# Refining a minibinder against a PEP-CTERM protein

The target is a PEP-CTERM sorting domain-containing protein from the cyanobacterial family Microcoleaceae, and the sequence used may be one domain of it. The binding site is a group of strands and their flanking loops.

Target sequence: MNTYRKLAVAIAGLTLSFAAIEPDSVHAAVITYDFRVDITTGSLANNTYEGSFNYDDSTLTGIGVEAVGVTEGLFILFDFFGETYTQTDELSFPNFPIAVFNNGNLVGLNYLVADFDNSLDDFSIFSIFGDDTTLLNAGNQFDYQVNSFDSFEGNVTYSLDSPSTSIPEPDGVLGVSLLGITWLLNRAIAFSHHAQITPLRRKAPLI

Starting binder, 68 residues: DQSEKVLKLKSILKTIIRLYERGRDKNGIIKALEMLKDMVEENLEGEEKEELVEEIEETIEEVKEEMQ

Folding the sequences together gives this model.
Amino acid sequence: MNTYRKLAVAIAGLTLSFAAIEPDSVHAAVITYDFRVDITTGSLANNTYEGSFNYDDSTLTGIGVEAVGVTEGLFILFDFFGETYTQTDELSFPNFPIAVFNNGNLVGLNYLVADFDNSLDDFSIFSIFGDDTTLLNAGNQFDYQVNSFDSFEGNVTYSLDSPSTSIPEPDGVLGVSLLGITWLLNRAIAFSHHAQITPLRRKAPLI
Amino acid sequence: DQSEKVLKLKSILKTIIRLYERGRDKNGIIKALEMLKDMVEENLEGEEKEELVEEIEETIEEVKEEMQ
């Protein structure tokens, strides 16, 4: 597959962003949030599912209701029911998903996935959202139905990850994209390695 | 067999309608409903197919009218 055709969305975002400025290096930070979905209803209540999202904060002013989406580099990883979903699984891609901020504070995601795979025995539909349209229906509510005759509800809790802005500036615009992908791949490799370590034996008592 | 398929397809429709009522991404809801209609047409036949297709199409029409 030719990367030029598939990268048009990302390049279109970069093209729009530097019509007025030259991209000599990325001034903005790549910000990462972790999130956790706690299922609250149904027979699977108290199950937990985890994800993360990251984005380029260069368009955010910290004033009023603001959103970042795919054109601002919004990237989602959500491990749900044994599958991994990304921003490209969104039904309204690329207009959605979005992360919404109000006066610089994260409100949450607006993210809707339906993956039917033409099988009634293997389907998923879920949404992270909120009820307030003035906040662009982003929030901490979760609804889903996976291989069942009922849907379940949950709540989403967001937490800011450790600062990723300490990574040295990469060369050029492609360097920023590759750095983000490399960083995520390195985290996945590191987590696989840590899963081989017995954590309780290494967790010393408080001294 | 068709009874179980009808139950699942109706439950998915109910979930999509709930998502629409609670906050929505109307373009995404319409796409989900169109995907569900395709699944109904591929998996059902006879009167239950026609009833469910009609219900889905009415729902799509309602959502489209609200996108003005």

All structures and changes in binding described here come from calculation, with none measured in the laboratory.

The binder meets the site with two helices and the loop between them. Helix 1 runs past target F149, L120, F123, Q145, I125 and F129. The loop reaches target S92 and F96, and helix 2 returns past target L91, A114, F116 and L120.

Each variant is built on the running best, initially the starting binder, and compared with it. Below, target residues are labelled as such, and all others belong to the binder.

## 1. Position 9

Changing L to Q at position 9 sends computed binding sharply down. Both side chains rest against target L120 from helix 1, and T15 even gains a contact with target I125. The likely cost is chemical: a polar amide is a poor partner for leucine and gives up water without gaining a hydrogen bond to the target. L9 stays.

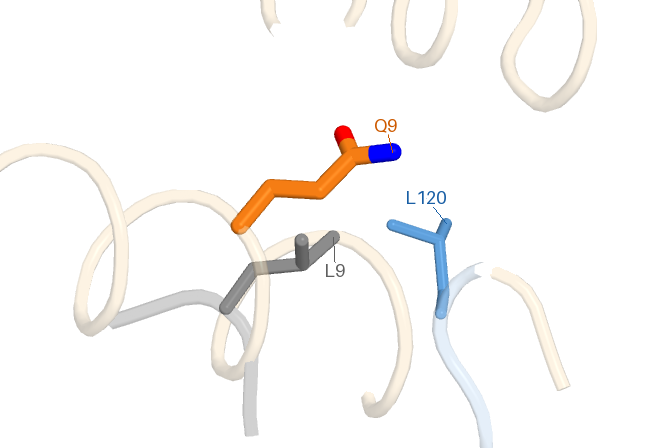
L to Q at position 9 beside target L120, with the old side chain in gray, the new one in orange and target residues in blue. Here and below, any dashes link polar atoms that lie close in one sampled model; the description keeps to bonds found in a majority of the models.

## 2. Positions 28 and 39

G to F at position 28, together with M to Y at position 39, is strongly disfavored by the calculation. In helix 2, the G28 backbone hydrogen-bonds to target S92, and M39 lies on target F116 and L120. The variant cannot be placed reliably, so its contacts are unknown. Either ring might crowd the interface, and neither is kept.

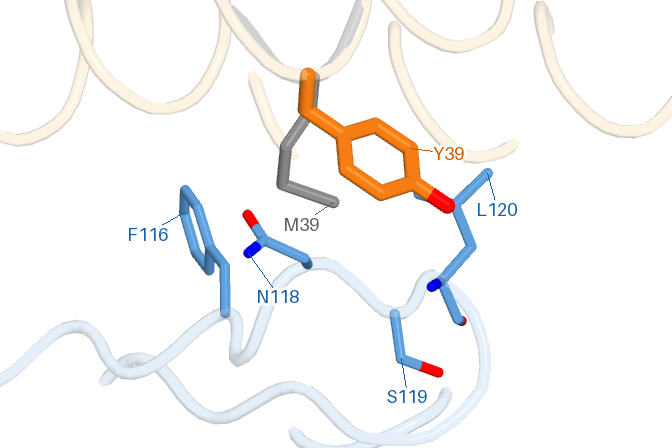
M to Y at position 39 near target F116, N118 and L120, with the variant laid onto the earlier design's pose.

## 3. Position 35

With M to I at position 35, computed binding drops. Methionine spans target A114 and F116 from helix 2, whereas isoleucine reaches only the latter. T15 also stops packing against target Q145. A shorter, branched side chain seems less able to follow this surface, and M35 remains.

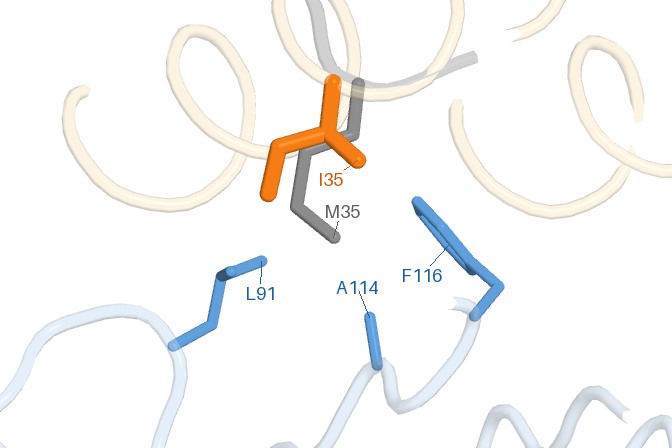
M to I at position 35, with target L91, A114 and F116.

## 4. Position 36

The calculation disfavors L to I at position 36. This helix 2 leucine only grazes target F116, and isoleucine makes no lasting contact, while T15 shifts its packing from target Q145 to target I125. So little contact is at stake that the cause may lie within the binder, since branching next to the backbone suits helices less well. The edit is dropped.

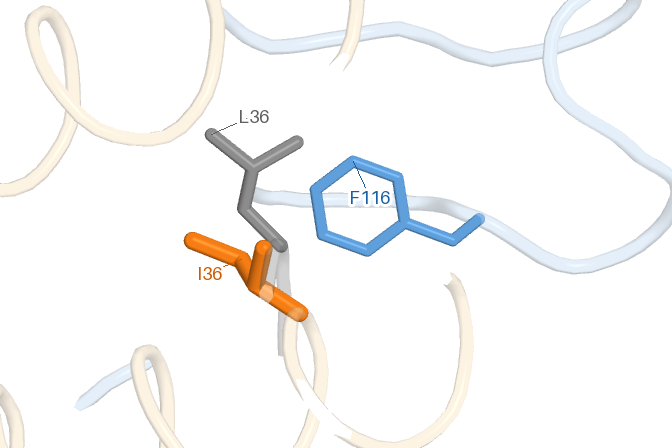
L to I at position 36, with target F116.

## 5. Position 19

Computed binding falls steeply for L to R at position 19. Leucine sits against target I125 and D143 from helix 1. Arginine instead reaches target L112 and hydrogen-bonds to target S127. R24 and D25 find new partners, but R18, G28 and K31 lose their links to target S151, S92 and L91, respectively. A long, charged side chain on this largely nonpolar patch appears to unsettle the wider interface, so L19 is retained.

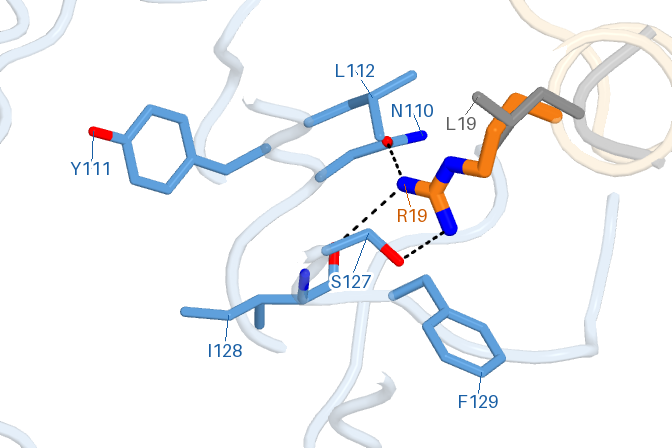
L to R at position 19 near target L112, S127 and F129, with the old binder laid onto the new pose.

## 6. Position 36

L to F at position 36 lowers computed binding. The ring turns leucine's faint touch on target F116 into real packing, and K8, T15 and M39 add contacts too. These gains do not explain the outcome. As with isoleucine, the replacement may fit the binder's own structure less well than leucine, which stays.

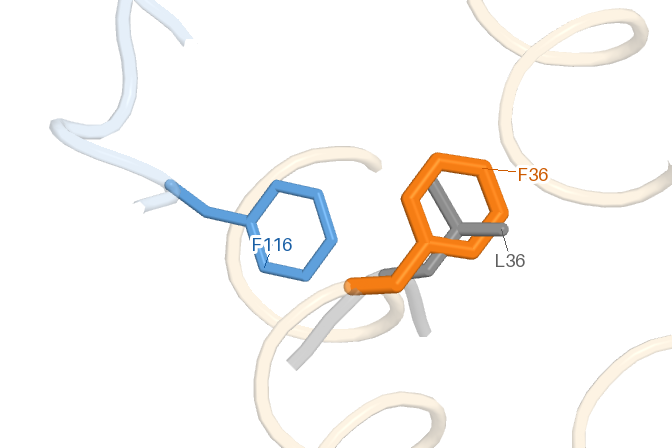
L to F at position 36 beside target F116.

## 7. Position 16

The edit I to M at position 16 is disfavored by the calculation. Methionine settles against target I125, which isoleucine only brushes from helix 1. Contacts appear around L19, R24 and D25, but both D25 and G28 lose their hydrogen bonds to target S92. Those losses may outweigh the closer packing. The running best is unchanged.

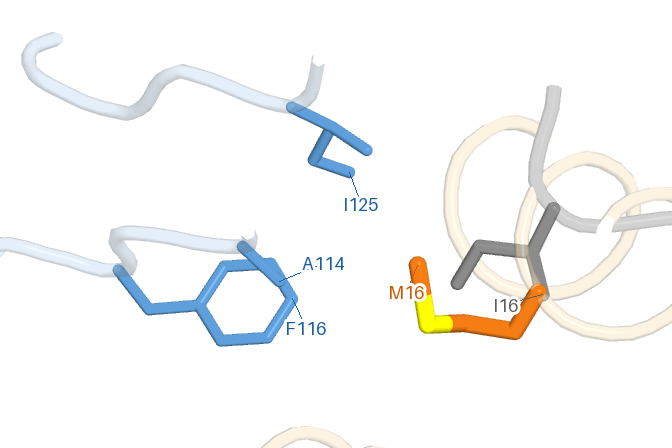
I to M at position 16, with target A114, F116 and I125.

## 8. Position 11

After S to A at position 11, computed binding goes down. Alanine still touches target F149 from helix 1, but it lacks the hydroxyl that bonds to target Q145. That bond probably matters, and a new one from K31 to the backbone of target L91 does not appear to compensate. S11 is kept.

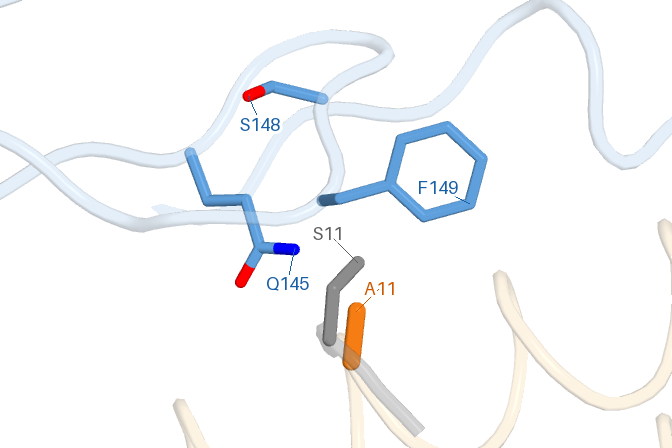
S to A at position 11, with target Q145, S148 and F149.

## 9. Positions 4 and 28

Pairing E to I at position 4 with G to E at position 28 reduces computed binding. Early in helix 1, I4 contacts target F149 just as E4 does. E28 presses against target L91 and S92 and brings a negative charge close to target E90, while G28 and D25 no longer supply hydrogen bonds to target S92. Repulsion and crowding are plausible causes, though the edits are not separated. Both are discarded.

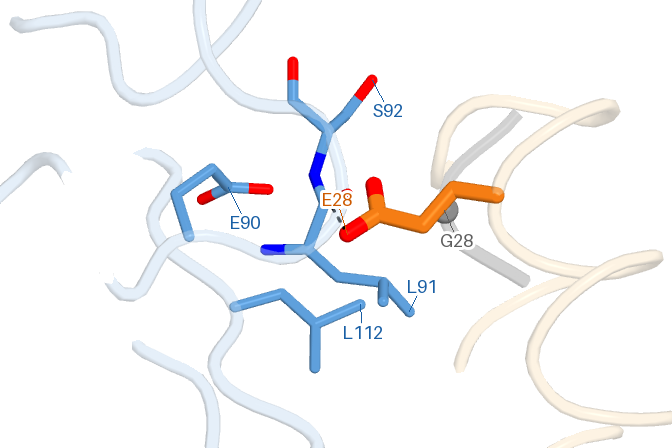
G to E at position 28, with target E90, L91 and S92.

## 10. Position 39

M to L at position 39 raises computed binding. Leucine keeps methionine's contacts with target F116 and L120 and adds target N118. Elsewhere, R22 forms a salt bridge with target D131. Leucine is nonpolar, suits helices and is less flexible than methionine, so it may fill this spot with less loss of freedom. This variant becomes the running best.

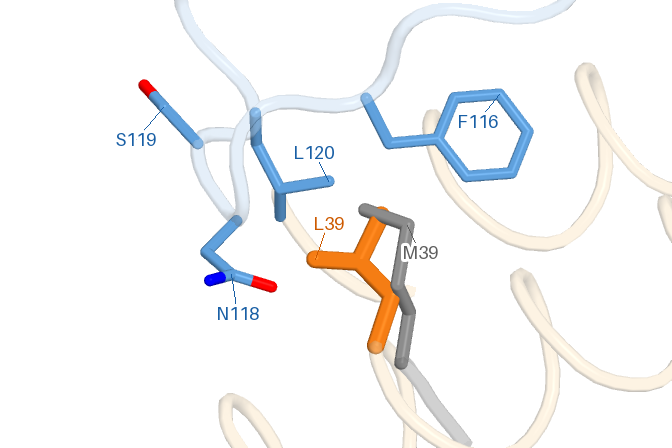
M to L at position 39, with target F116, N118 and L120.

## 11. Position 19

The calculation favors L to F at position 19. In the running best, leucine contacts target I125, while the ring extends across target L112, I125, F126, S127 and D143. This comes despite losing the K8 salt bridge to target D121 and an R24 hydrogen bond to target N110. Set beside arginine, the result suggests that the patch welcomes extra size when it is flat and nonpolar. F19 joins L39 in the running best.

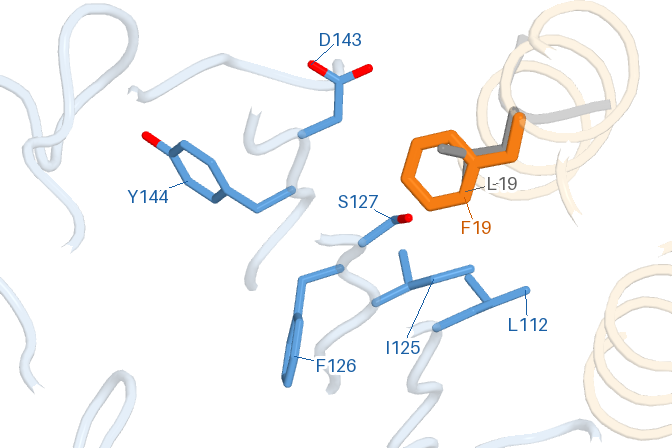
L to F at position 19, with target L112, I125, F126, S127 and D143.

## 12. Positions 25 and 35

For D to M at position 25 plus M to V at position 35, computed binding goes far down. In the loop, M25 still touches target F96 but loses aspartate's hydrogen bond to target S92. V35, like isoleucine earlier, keeps target F116 and misses target A114. T15, R22 and L39 also shed contacts. Either edit could contribute, and neither is carried forward.

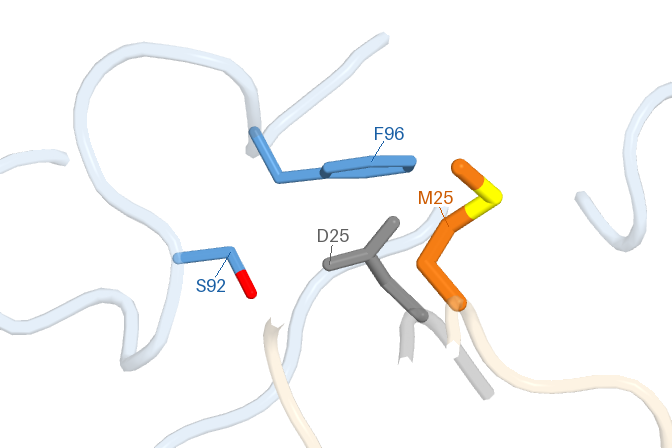
D to M at position 25, with target S92 and F96.

## 13. Positions 28 and 39

G to K at position 28, combined with L to M at position 39, is heavily disfavored by the calculation. Lysine lies against target L91 and S92 in place of glycine's backbone hydrogen bond, and the binder shifts on the target. M39 still meets target F116 and L120, but M35 loses target A114. Crowding at position 28 is a reasonable suspect, although restoring methionine also undoes an earlier gain. The running best stands.

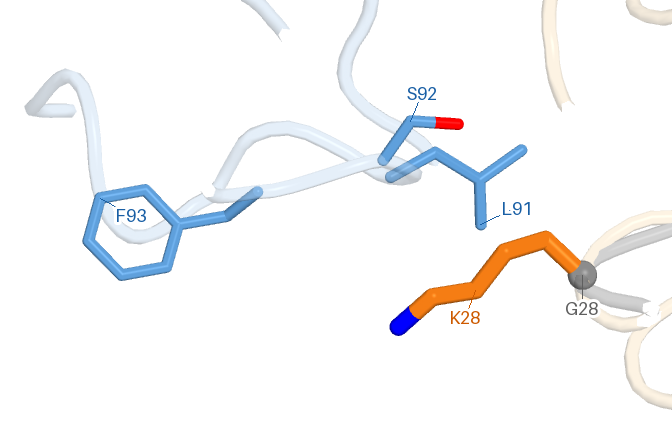
G to K at position 28 near target L91, S92 and F93, with the old binder laid onto the new pose.

## 14. Positions 5 and 28

A large fall in computed binding follows K to V at position 5 with G to F at position 28. From helix 1, valine scarcely reaches target L120, which the longer lysine lies against. F28 contacts target S92 without the backbone hydrogen bond, and T15 and F19 lose some of their packing. Glycine may be needed for a close approach, but shortening position 5 could also hurt. Both edits are set aside.

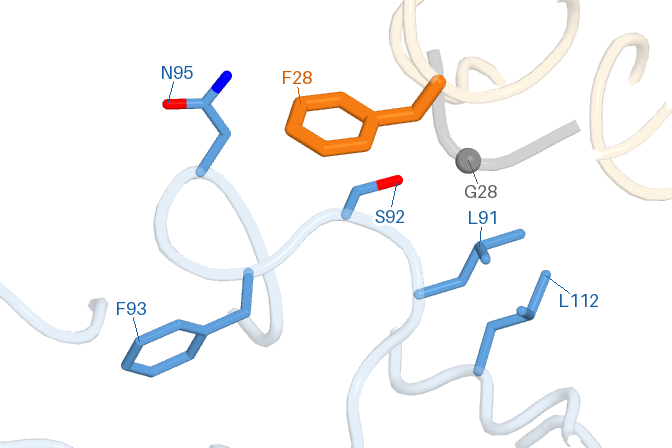
G to F at position 28, with target L91, S92 and F93.

## 15. Position 35

M to W at position 35 cuts computed binding sharply. Tryptophan touches target F116 but loses target A114. K8, S11 and R24 gain polar contacts, while T15 loses packing on target Q145 and S151, and F19 on target F126. Bulky and shorter replacements alike miss target A114, suggesting that methionine's slender reach is what fits. M35 stays.

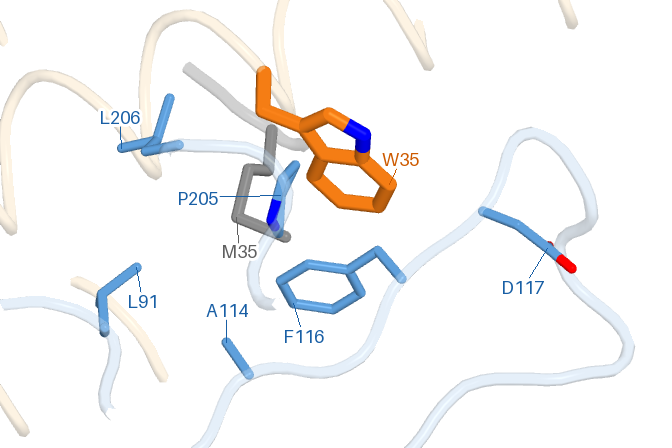
M to W at position 35, with target L91, A114 and F116.

## 16. Position 31

K to R at position 31 leaves computed binding essentially level. Both side chains lean on target L91 from helix 2. Each has a long carbon stem and a positive tip, which probably makes them interchangeable here. The running best keeps K31.

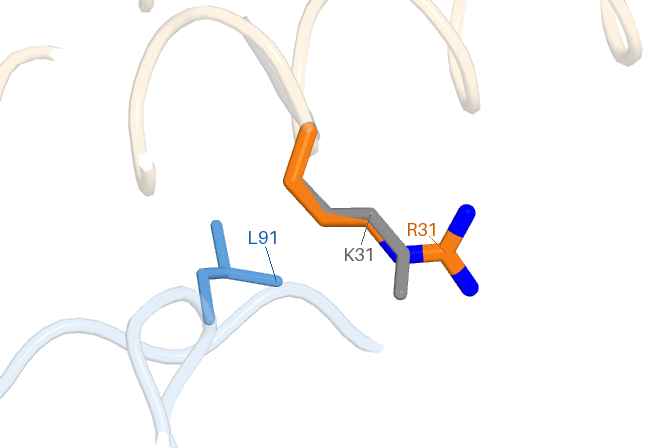
K to R at position 31, with target L91.

## 17. Position 12

Computed binding declines with I to W at position 12. Isoleucine nestles against target F116 and F123 from helix 1. Tryptophan keeps target F123 and reaches target L120 and Q145, but leaves target F116. K8 loses its packing on target F123 while regaining the salt bridge to target D121. The large ring seems too bulky for isoleucine's place, and I12 remains.

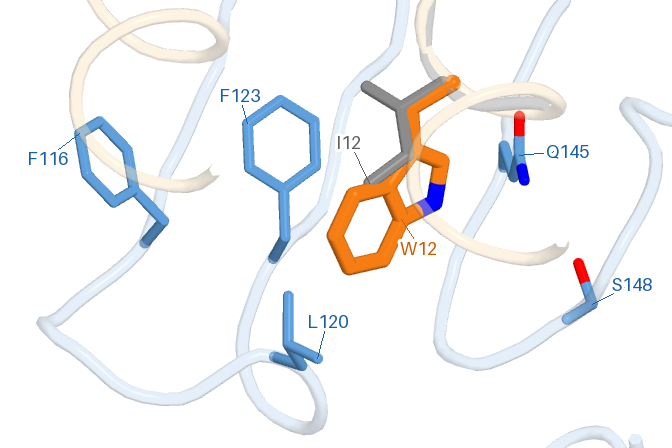
I to W at position 12, with target F116, L120, F123 and Q145.

## 18. Positions 22 and 24

R to K at position 22, together with R to L at position 24, is favored by the calculation. On helix 1, K22 keeps the packing on target F129 and the salt bridge to target D131. It gives up the bridge to target D143 and gains a backbone hydrogen bond with target N137. In the loop, L24 retains target F129 and trades a hydrogen bond to the backbone of target G130 for packing on target L112.

Leucine may extend the nonpolar cover that F19 provides, but the gain can be credited only to the pair. Both edits enter the running best.

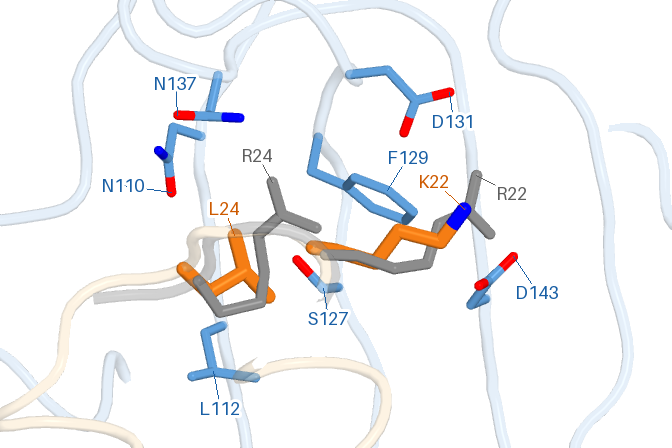
R to K at position 22 and R to L at position 24, with target L112, F129, D131, N137 and D143.

## What this target wants

The best design overall carries F19, K22, L24 and L39. Its computed binding is far above that of the starting binder, and its interface is predicted with confidence.

Final sequence: DQSEKVLKLKSILKTIIRFYEKGLDKNGIIKALEMLKDLVEENLEGEEKEELVEEIEETIEEVKEEMQ

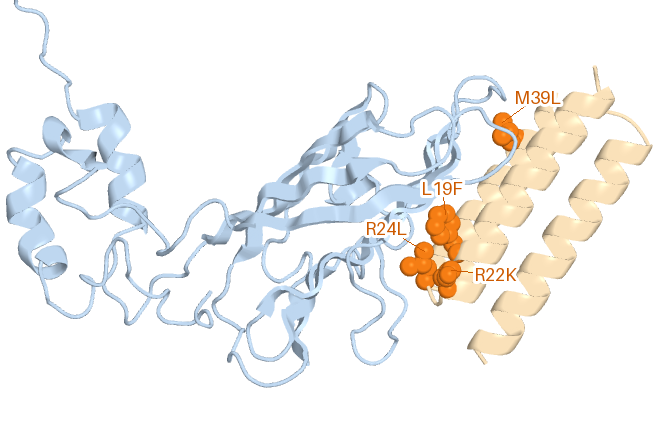
The final complex, with the target in pale blue, the binder in pale orange and the side chains that differ from the start as orange spheres.

The predictions favor nonpolar side chains matched in shape to each patch. Around target F116, L120 and F123, that means leucine at positions 9 and 39 and a compact isoleucine at 12, with a flexible methionine at 35 reaching target A114. Across target L112, I125 and S127, they favor an aromatic ring at 19. Beside target F129, they favor lysine at 22 and leucine at 24 as a pair. I16 and L36 are best left alone, even though larger replacements touch the target more.

The predictions also favor keeping the hydrogen bonds from S11 to target Q145, and from D25 and G28 to target S92. Every variant replacing G28 or D25 is disfavored, though each carries a second edit. Position 31 accepts lysine or arginine. The edits to avoid, by these calculations, are glutamine at 9, arginine at 19, tryptophan at 12 or 35, and short branched side chains at 35.